The target was a VapC45 PIN-like domain-containing protein from Sphingobacteriales.

Target sequence: MEILFDRNHPKSLVEAIRLIQNLDLAEEHTVSFYDTSTNDSDLHNPVLLRLDRHRKGIEPATEILFESGFRVVAIKFPKQEPDFFDLSLVVMGMWPKILELLREKQTPFIYKCNGLLGRLIKVKE

Starting nanobody sequence, numbered sequentially: QVQLVEYGGGSVQAGGYLRLSCVASGSTSSIMLMGWYRQAPGKERELVASILSGGYTNYADSVKGRFTISRDNAKNTVYLQMNSLKPEDTAVYYCAALTESNPSVLYWGQGTQVTVSS

A model of the two together, with the target as the first chain:
């Protein structure tokens, strides 16, 4: 499964997740950024993790991605500029639940990842 | 930053066709996705079609088989070929773009009117 991160995520965090994913699981998942270098012609049921720094709601860009066939997880924080450690704890701590969601749901969706509550919250499907 | 300008709107009889174009300018090398939205009077804006930088396309169910989105990367232009038009397709059509350089923001054109009369 190819799991994509938006460019708002720190590069070192995405690399750390990639390395841990490859060591801990028998299944092969690719973890990379989504950018203009991504070969999106071959994407099947793509997954995008977005760092959503907005205080409330879902960014309009997330909606077009969902409507374009993406499974989107919007990672939310109570503050606009979480430090690297805060973001890392949320993403890594939620990683098993994110993977379970991706195994269970194969059609486009929007979920919010609330790291303070340890929950994935459905917004659309 | 990216600027989008739509062309090709107009009036047509039911069963006819139109081709819309959206010309992008500015930091166009960072565009990851372009799409067409439409908004009829009194209705919410809805996605009609989208195309990713690598050519993957997606369509609203209401236009599948009738509308085709395509792109010309050399001209930074995205097209919407609208066939078998119905009065229900009457709306203002907006071009939208998502960029790598500012992925939290969706860029919009000013819109072009499409009117389909029975």
């Amino acid at each position: 499964m190819e799991i994509l991160f938006d460019r708002n995520h720190p590069k070192s965090l995405v690399e750390a997740i990639r390395l841990i994913q490859n060591l801990d699981l028998a299944e092969e998942h690719t973890v990379s950024f989504y950018d203009t270098s991504t070969n999106d012609s071959d994407l099947h049921n793509p997954v995008l993790l977005r760092l959503d720094r907005h205080r409330k709601g879902i960014e309009p860009a997330t909606e077009i991605l969902f409507e374009s066939g993406f499974r989107v997880v919007a990672i939310k924080f109570p503050k606009q500029e979480p430090d690297f450690f805060d973001l890392s704890l949320v993403v890594m701590g939620m990683w098993p639940k994110i993977l379970e969601l991706l195994r269970e749901k194969q059609t486009p969706f929007i979920y919010k990842c609330n790291g303070l509550l340890g929950r994935l919250i459905k917004v659309k499907e | 930053q990216v600027q989008l300008v739509e062309y090709g709107g107009g009036s047509v009889q039911a069963g006819g066709y139109l081709r819309l174009s959206c010309v992008a300018s500015g930091s166009t090398s960072s565009i990851m996705l372009m799409g067409w939205y439409r908004q009829a009077p009194g209705k919410e804006r809805e996605l009609v079609a989208s195309i990713l930088s690598g050519g993957y396309t997606n369509y609203a169910d209401s236009v599948k088989g009738r509308f085709t989105i395509s792109r010309d990367n050399a001209k930074n232009t995205v097209y919407l070929q609208m066939n078998s038009l119905k009065p229900e397709d009457t709306a203002v059509y907006y071009c939208a773009a998502l960029t790598e350089s500012n992925p939290s923001v969706l860029y919009w054109g000013q819109g072009t009117q499409v009117t389909v009369s029975s």

All structures and binding outcomes below were predicted computationally, and none was measured.

## Round 1

P103->D/V105->L, in CDR3, left the ranking essentially unchanged, and the starting design remained the parent. The backbone of P103 had hydrogen-bonded to target R50, while V105 had only grazed target A61. Neither replacement held a steady contact. New backbone hydrogen bonds from binder G55 and Y56 to target D40 may have offset the loss.

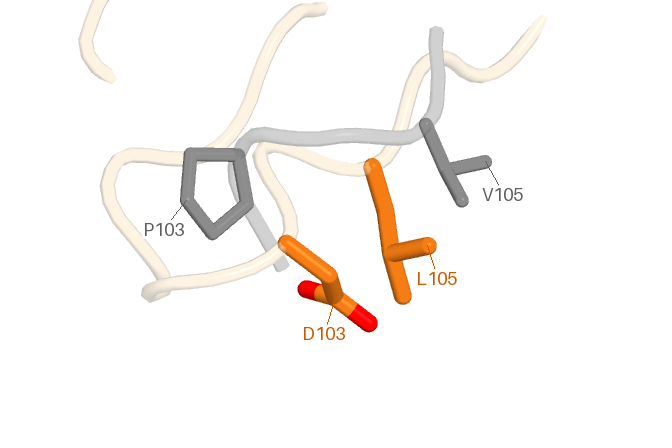
P103->D/V105->L with the old binder laid onto the new pose, old side chains in gray and new in orange; target residues, blue in the close-ups, are too distant to be drawn here. These views use one predicted model apiece and draw its polar contacts as dashes; the description keeps to bonds found in a majority of the models.

## Round 2

With L52->A/G54->W in CDR2, the modelled interaction became much weaker, and the pair was discarded. L52 had packed against target D40 and F70, and the backbone of G54 had hydrogen-bonded to D40. The variant could not be placed reliably. Alanine may have left a gap, or tryptophan may have crowded a close backbone approach.

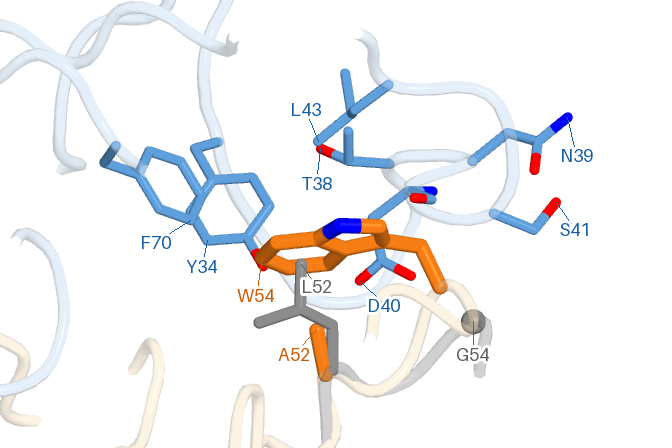
L52->A/G54->W laid onto the parent's pose, near target Y34, D40, S41 and F70.

## Round 3

M32->N/S53->K ranked far lower than the parent and was dropped. In CDR1, M32 had rested on target Y34 and D35; in CDR2, S53 had hydrogen-bonded to target D40 through both backbone and side chain. No dependable pose emerged. Lysine might seem suited to this acidic patch, but its length, or the loss of methionine's nonpolar surface, may have outweighed any attraction.

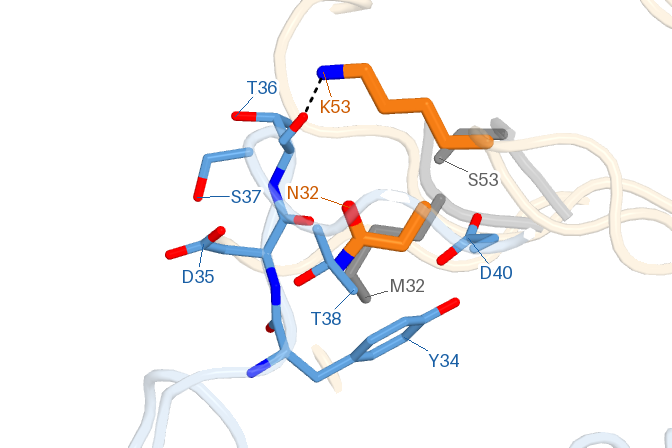
M32->N/S53->K beside target Y34, D35, T36 and D40.

## Round 4

G55->N/Y56->R strengthened the modelled interaction, and this CDR2 variant became the parent. Position 55 only brushed target D40 before and after. Y56 had lain loosely near target D40, L43 and S68, whereas R56 hydrogen-bonded to the L43 backbone and packed against target P46. Arginine's reach and hydrogen-bond donors plausibly suited this loop, although the edits were not tested separately. Binder P103 and L106 also gained packing on target N8 and P60, respectively.

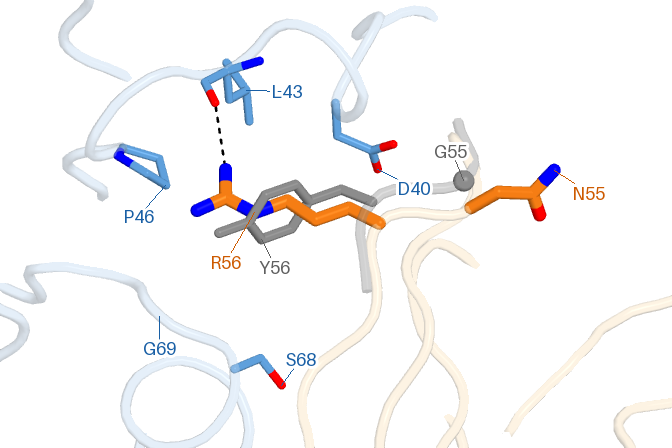
G55->N/Y56->R with target D40, L43, P46 and S68.

## Round 5

The variant S50->G/S104->D ranked much lower and was not kept. In CDR2, S50 had hydrogen-bonded to target S68, but glycine made only a glancing contact with target I64. In CDR3, D104 retained serine's hydrogen bond to target N8, lost the one to E59 and formed a salt bridge with target R53. Binder L98 and L106 lost their packing on target L65 and I64, suggesting a shift along that helix for which the salt bridge did not compensate.

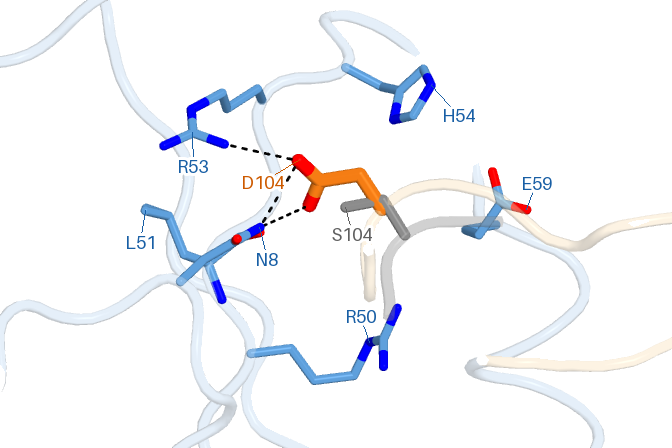
S104->D among target N8, R50, R53 and E59.

## Round 6

After L52->F/L106->M, the modelled interaction was weaker, so the parent stood. F52 packed on target L65 and S68 instead of D40 and F70. In CDR3, M106 kept leucine's contact with target I64 but not with P60. Binder S53 lost its hydrogen bonds to target D40 and engaged T36, while binder G54 gained a backbone bond to target S41. The larger ring may have displaced CDR2.

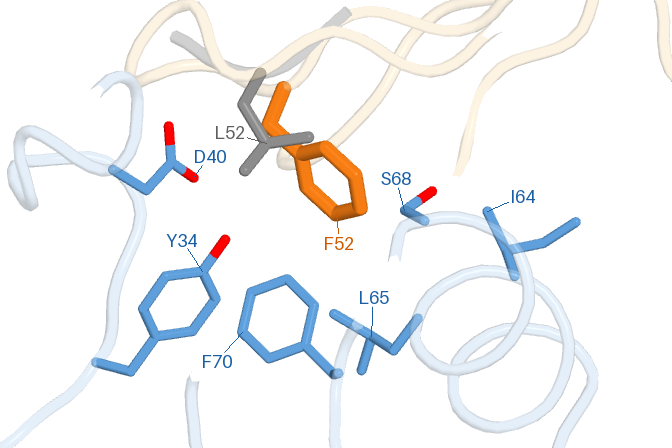
L52->F with target D40, L65, S68 and F70.

## Round 7

L98->N/S104->D, both in CDR3, ranked higher and was carried forward. N98 gave up leucine's packing on target L65 and lay lightly against target R50 and A61. D104 exchanged serine's hydrogen bonds to target N8 and E59 for a salt bridge and a hydrogen bond to the backbone of target R53, despite the nearby negative charge of target D52. Binder G54 and R56 gained backbone hydrogen bonds to target S41 and D40, respectively, while binder S50 and S53 lost side-chain bonds.

S104->D had also appeared in round 5, so the salt bridge alone did not decide the outcome. The accompanying edit mattered, and S50->G was plausibly the earlier liability.

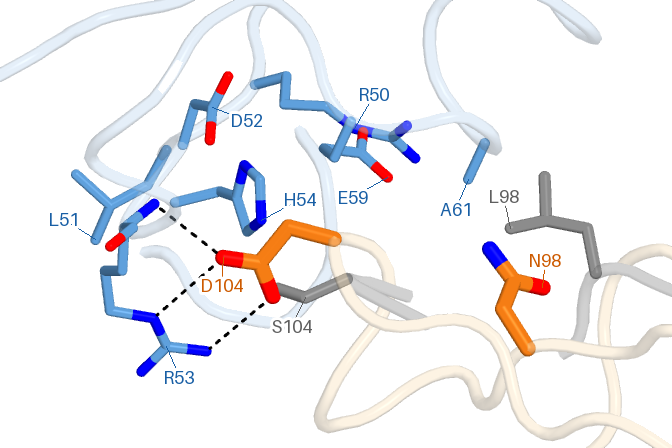
L98->N/S104->D with target R50, D52, R53, E59 and A61.

## Round 8

For G54->D/N55->I, the modelled interaction weakened sharply, and the edits were rejected. In the parent, the backbone of these CDR2 residues had hydrogen-bonded to target D40, with G54 also reaching target S41. The variant had no trustworthy pose. As in round 2, a side chain at position 54 may have obstructed this approach; aspartate could also repel D40, and branched isoleucine could strain the turn.

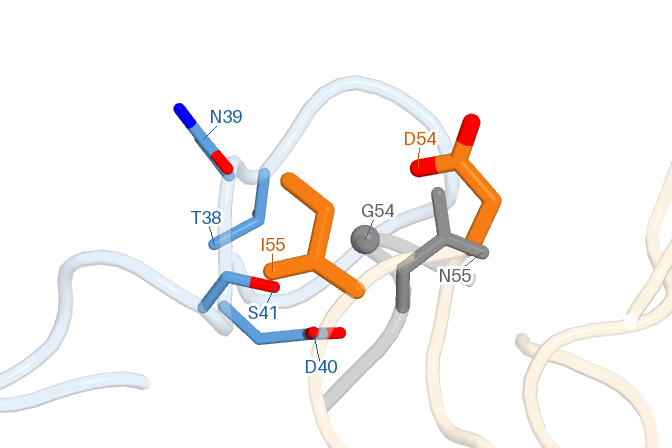
G54->D/N55->I laid onto the parent's pose, beside target T38, N39, D40 and S41.

## Round 9

S30->R/N102->R gave a stronger modelled interaction and became the new parent. In CDR1, R30 packed against target T36, which serine had scarcely reached, and binder S53 also gained packing there. In CDR3, R102 lost asparagine's hydrogen bond to target R53 and placed a positive charge near it, which would ordinarily be unfavorable. Binder D104, however, was no longer close to target D52. These mixed changes did not clearly explain the gain.

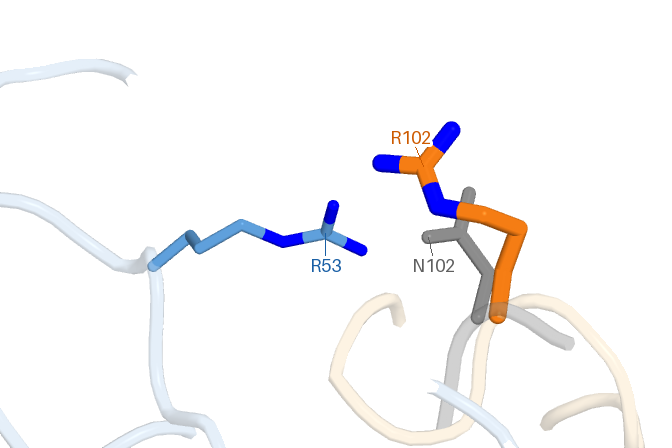
N102->R next to target R53.

## Round 10

S53->N/V105->A ranked below the parent and was set aside. N53 preserved serine's packing on target T36 and backbone bond to D40, and added a hydrogen bond to the T36 backbone. Position 105 remained marginal. However, binder N55 lost its bond to D40, binder L33 and L47 lost packing on target A61 and E67, and binder D104 again approached target D52. The added bond may have come at the expense of the surrounding fit.

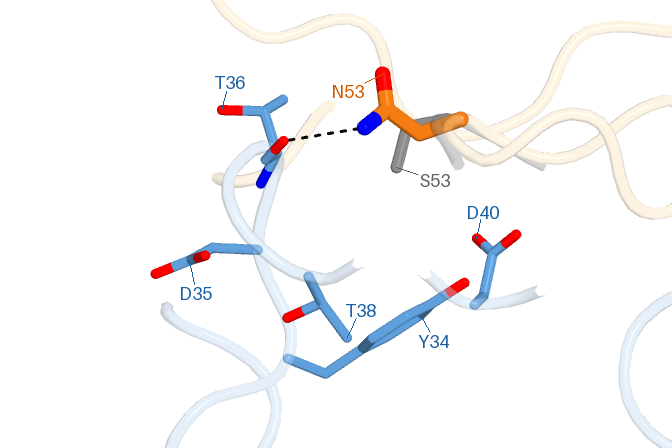
S53->N with target D35, T36, T38 and D40.

## Round 11

S53->R/R56->Y made the modelled interaction far weaker, and the parent was retained. S53 had sat against target T36 and D40. R56 had by then been hydrogen-bonding to the backbone of target D40, L43 and S68 and packing on D40, S41 and P46. The variant's placement was uncertain. Tyrosine probably could not reproduce that network, but it had been compatible with a pose in the starting design, so a bulky R53 in the binder was also suspect.

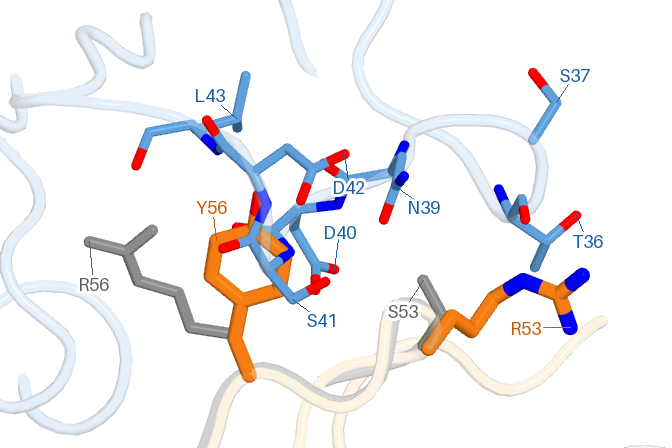
S53->R/R56->Y laid onto the parent's pose, near target T36, D40, S41 and L43.

## Round 12

The CDR2 pair S50->P/S53->E also ranked far lower and was abandoned. In the parent, S50 only skimmed target I64 and S68, while S53 contacted target T36 and D40. No reliable complex was predicted. Proline could have distorted the strand leading into CDR2, and glutamate would have brought bulk and negative charge toward target D35 and D40.

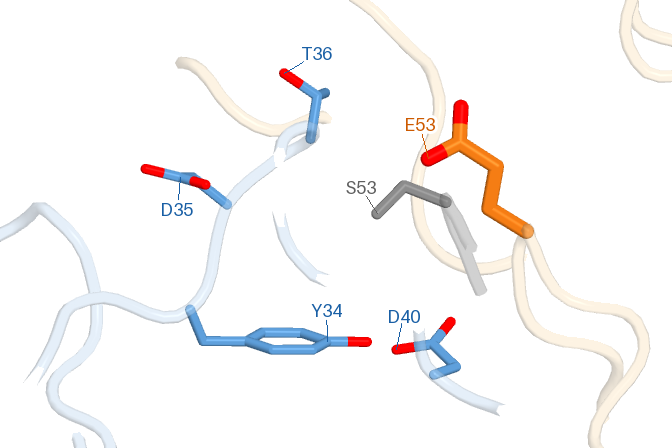
S53->E beside target Y34, D35, T36 and D40.

## Round 13

With M32->L/N98->D, the design ranked lower, leaving the parent in place. L32 packed on target Y34, D35 and T36, as methionine had. D98 stayed at the periphery near target A61 and formed no salt bridge with target R50. Binder D104 lost its salt bridge with target R53 while gaining a hydrogen bond to N8, and binder E100 shifted its packing from target R7 to T36. An additional acid may have rearranged CDR3.

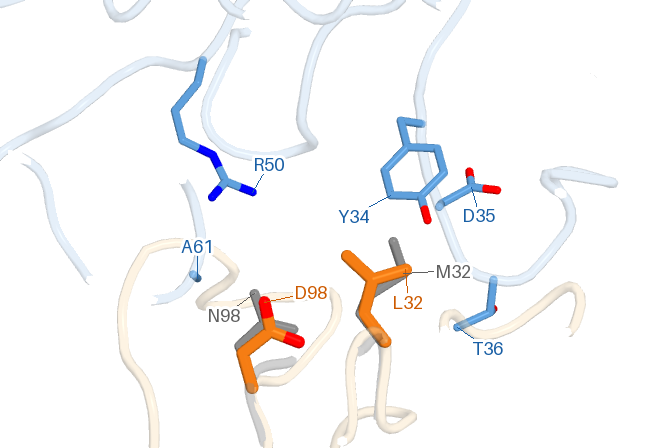
M32->L/N98->D with target Y34, D35, T36, R50 and A61.

## Round 14

R30->Y/L52->F greatly weakened the modelled interaction and was not adopted. Y30 retained little of arginine's packing on target T36. F52 kept contact with target L65 but exchanged D40 and F70 for Y34 and I64. Binder S53 lost its backbone bond to target D40, as in round 6, again suggesting that phenylalanine unseated CDR2. Binder D104 also came near the like charge of target E59.

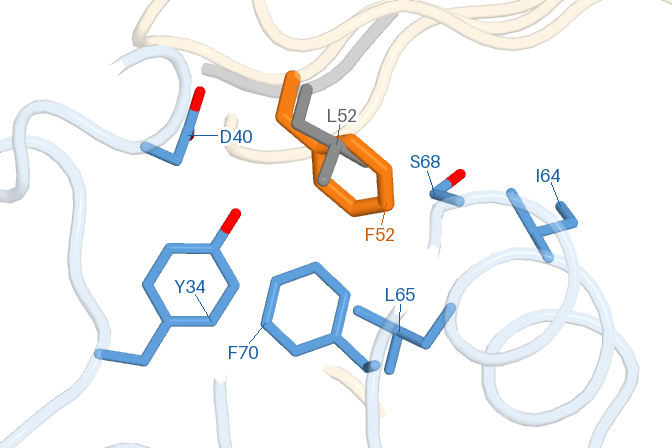
L52->F among target Y34, D40, I64, L65 and F70.

## Round 15

E100->S/L106->E, in CDR3, ranked much lower and was discarded. Despite lying near acidic target D35, E100 had packed on it and on target R7, and had hydrogen-bonded to the backbone and side chain of T36. Serine was apparently too short to sustain these contacts. E106 gained packing on target P60 but put a negative charge beside target E59. Binder Y37 and R56 also lost packing on target I64 and P46, respectively.

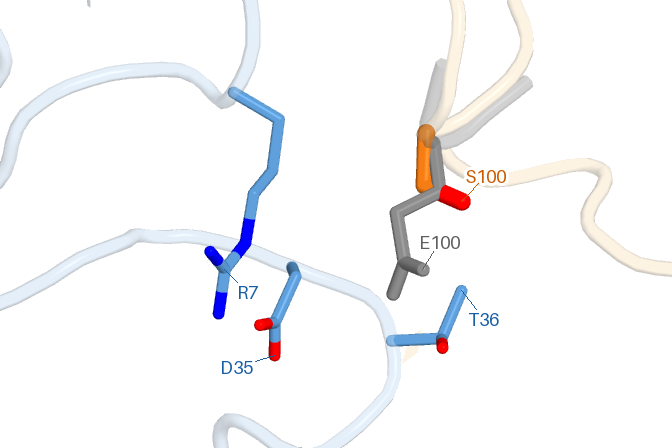
E100->S with target R7, D35 and T36.

## Final design and target preferences

The best design was the round 9 variant, carrying S30->R/G55->N/Y56->R/L98->N/N102->R/S104->D. It ranked far higher than the start, and its interface was predicted with confidence.

Final sequence: QVQLVEYGGGSVQAGGYLRLSCVASGSTSRIMLMGWYRQAPGKERELVASILSGNRTNYADSVKGRFTISRDNAKNTVYLQMNSLKPEDTAVYYCAANTESRPDVLYWGQGTQVTVSS

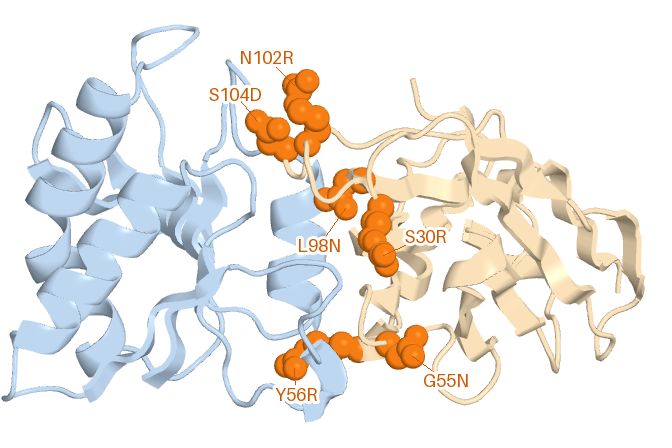
The final complex, with the target in pale blue, the binder in pale orange and side chains differing from the start as orange spheres.

Because every edit was made in a pair, preferences at single positions remained inferences. The predictions favored a compact CDR2 with its backbone against target D40 and S41: leucine at binder position 52, serine at 53, glycine at 54 and asparagine at 55, followed by a long hydrogen-bond donor, R56, reaching the target's L43 loop. Binder L33, Y37 and L47, never varied, supplied nonpolar packing around target I64.

At target Y34 to T36, the favored arrangement combined flexible packing from binder M32 and R30 with a long hydrogen-bond acceptor, E100. Binder P103 lay against target N8 and R50, and an acid at binder position 104 paired with target R53, alongside neutral N98. Binder R102 was tolerated without an evident benefit of its own.

The predictions disfavored variants with alanine or phenylalanine at binder position 52, larger residues at 53 or 54, glycine or proline at 50, a short side chain at 100, or added acids at 98 or 106.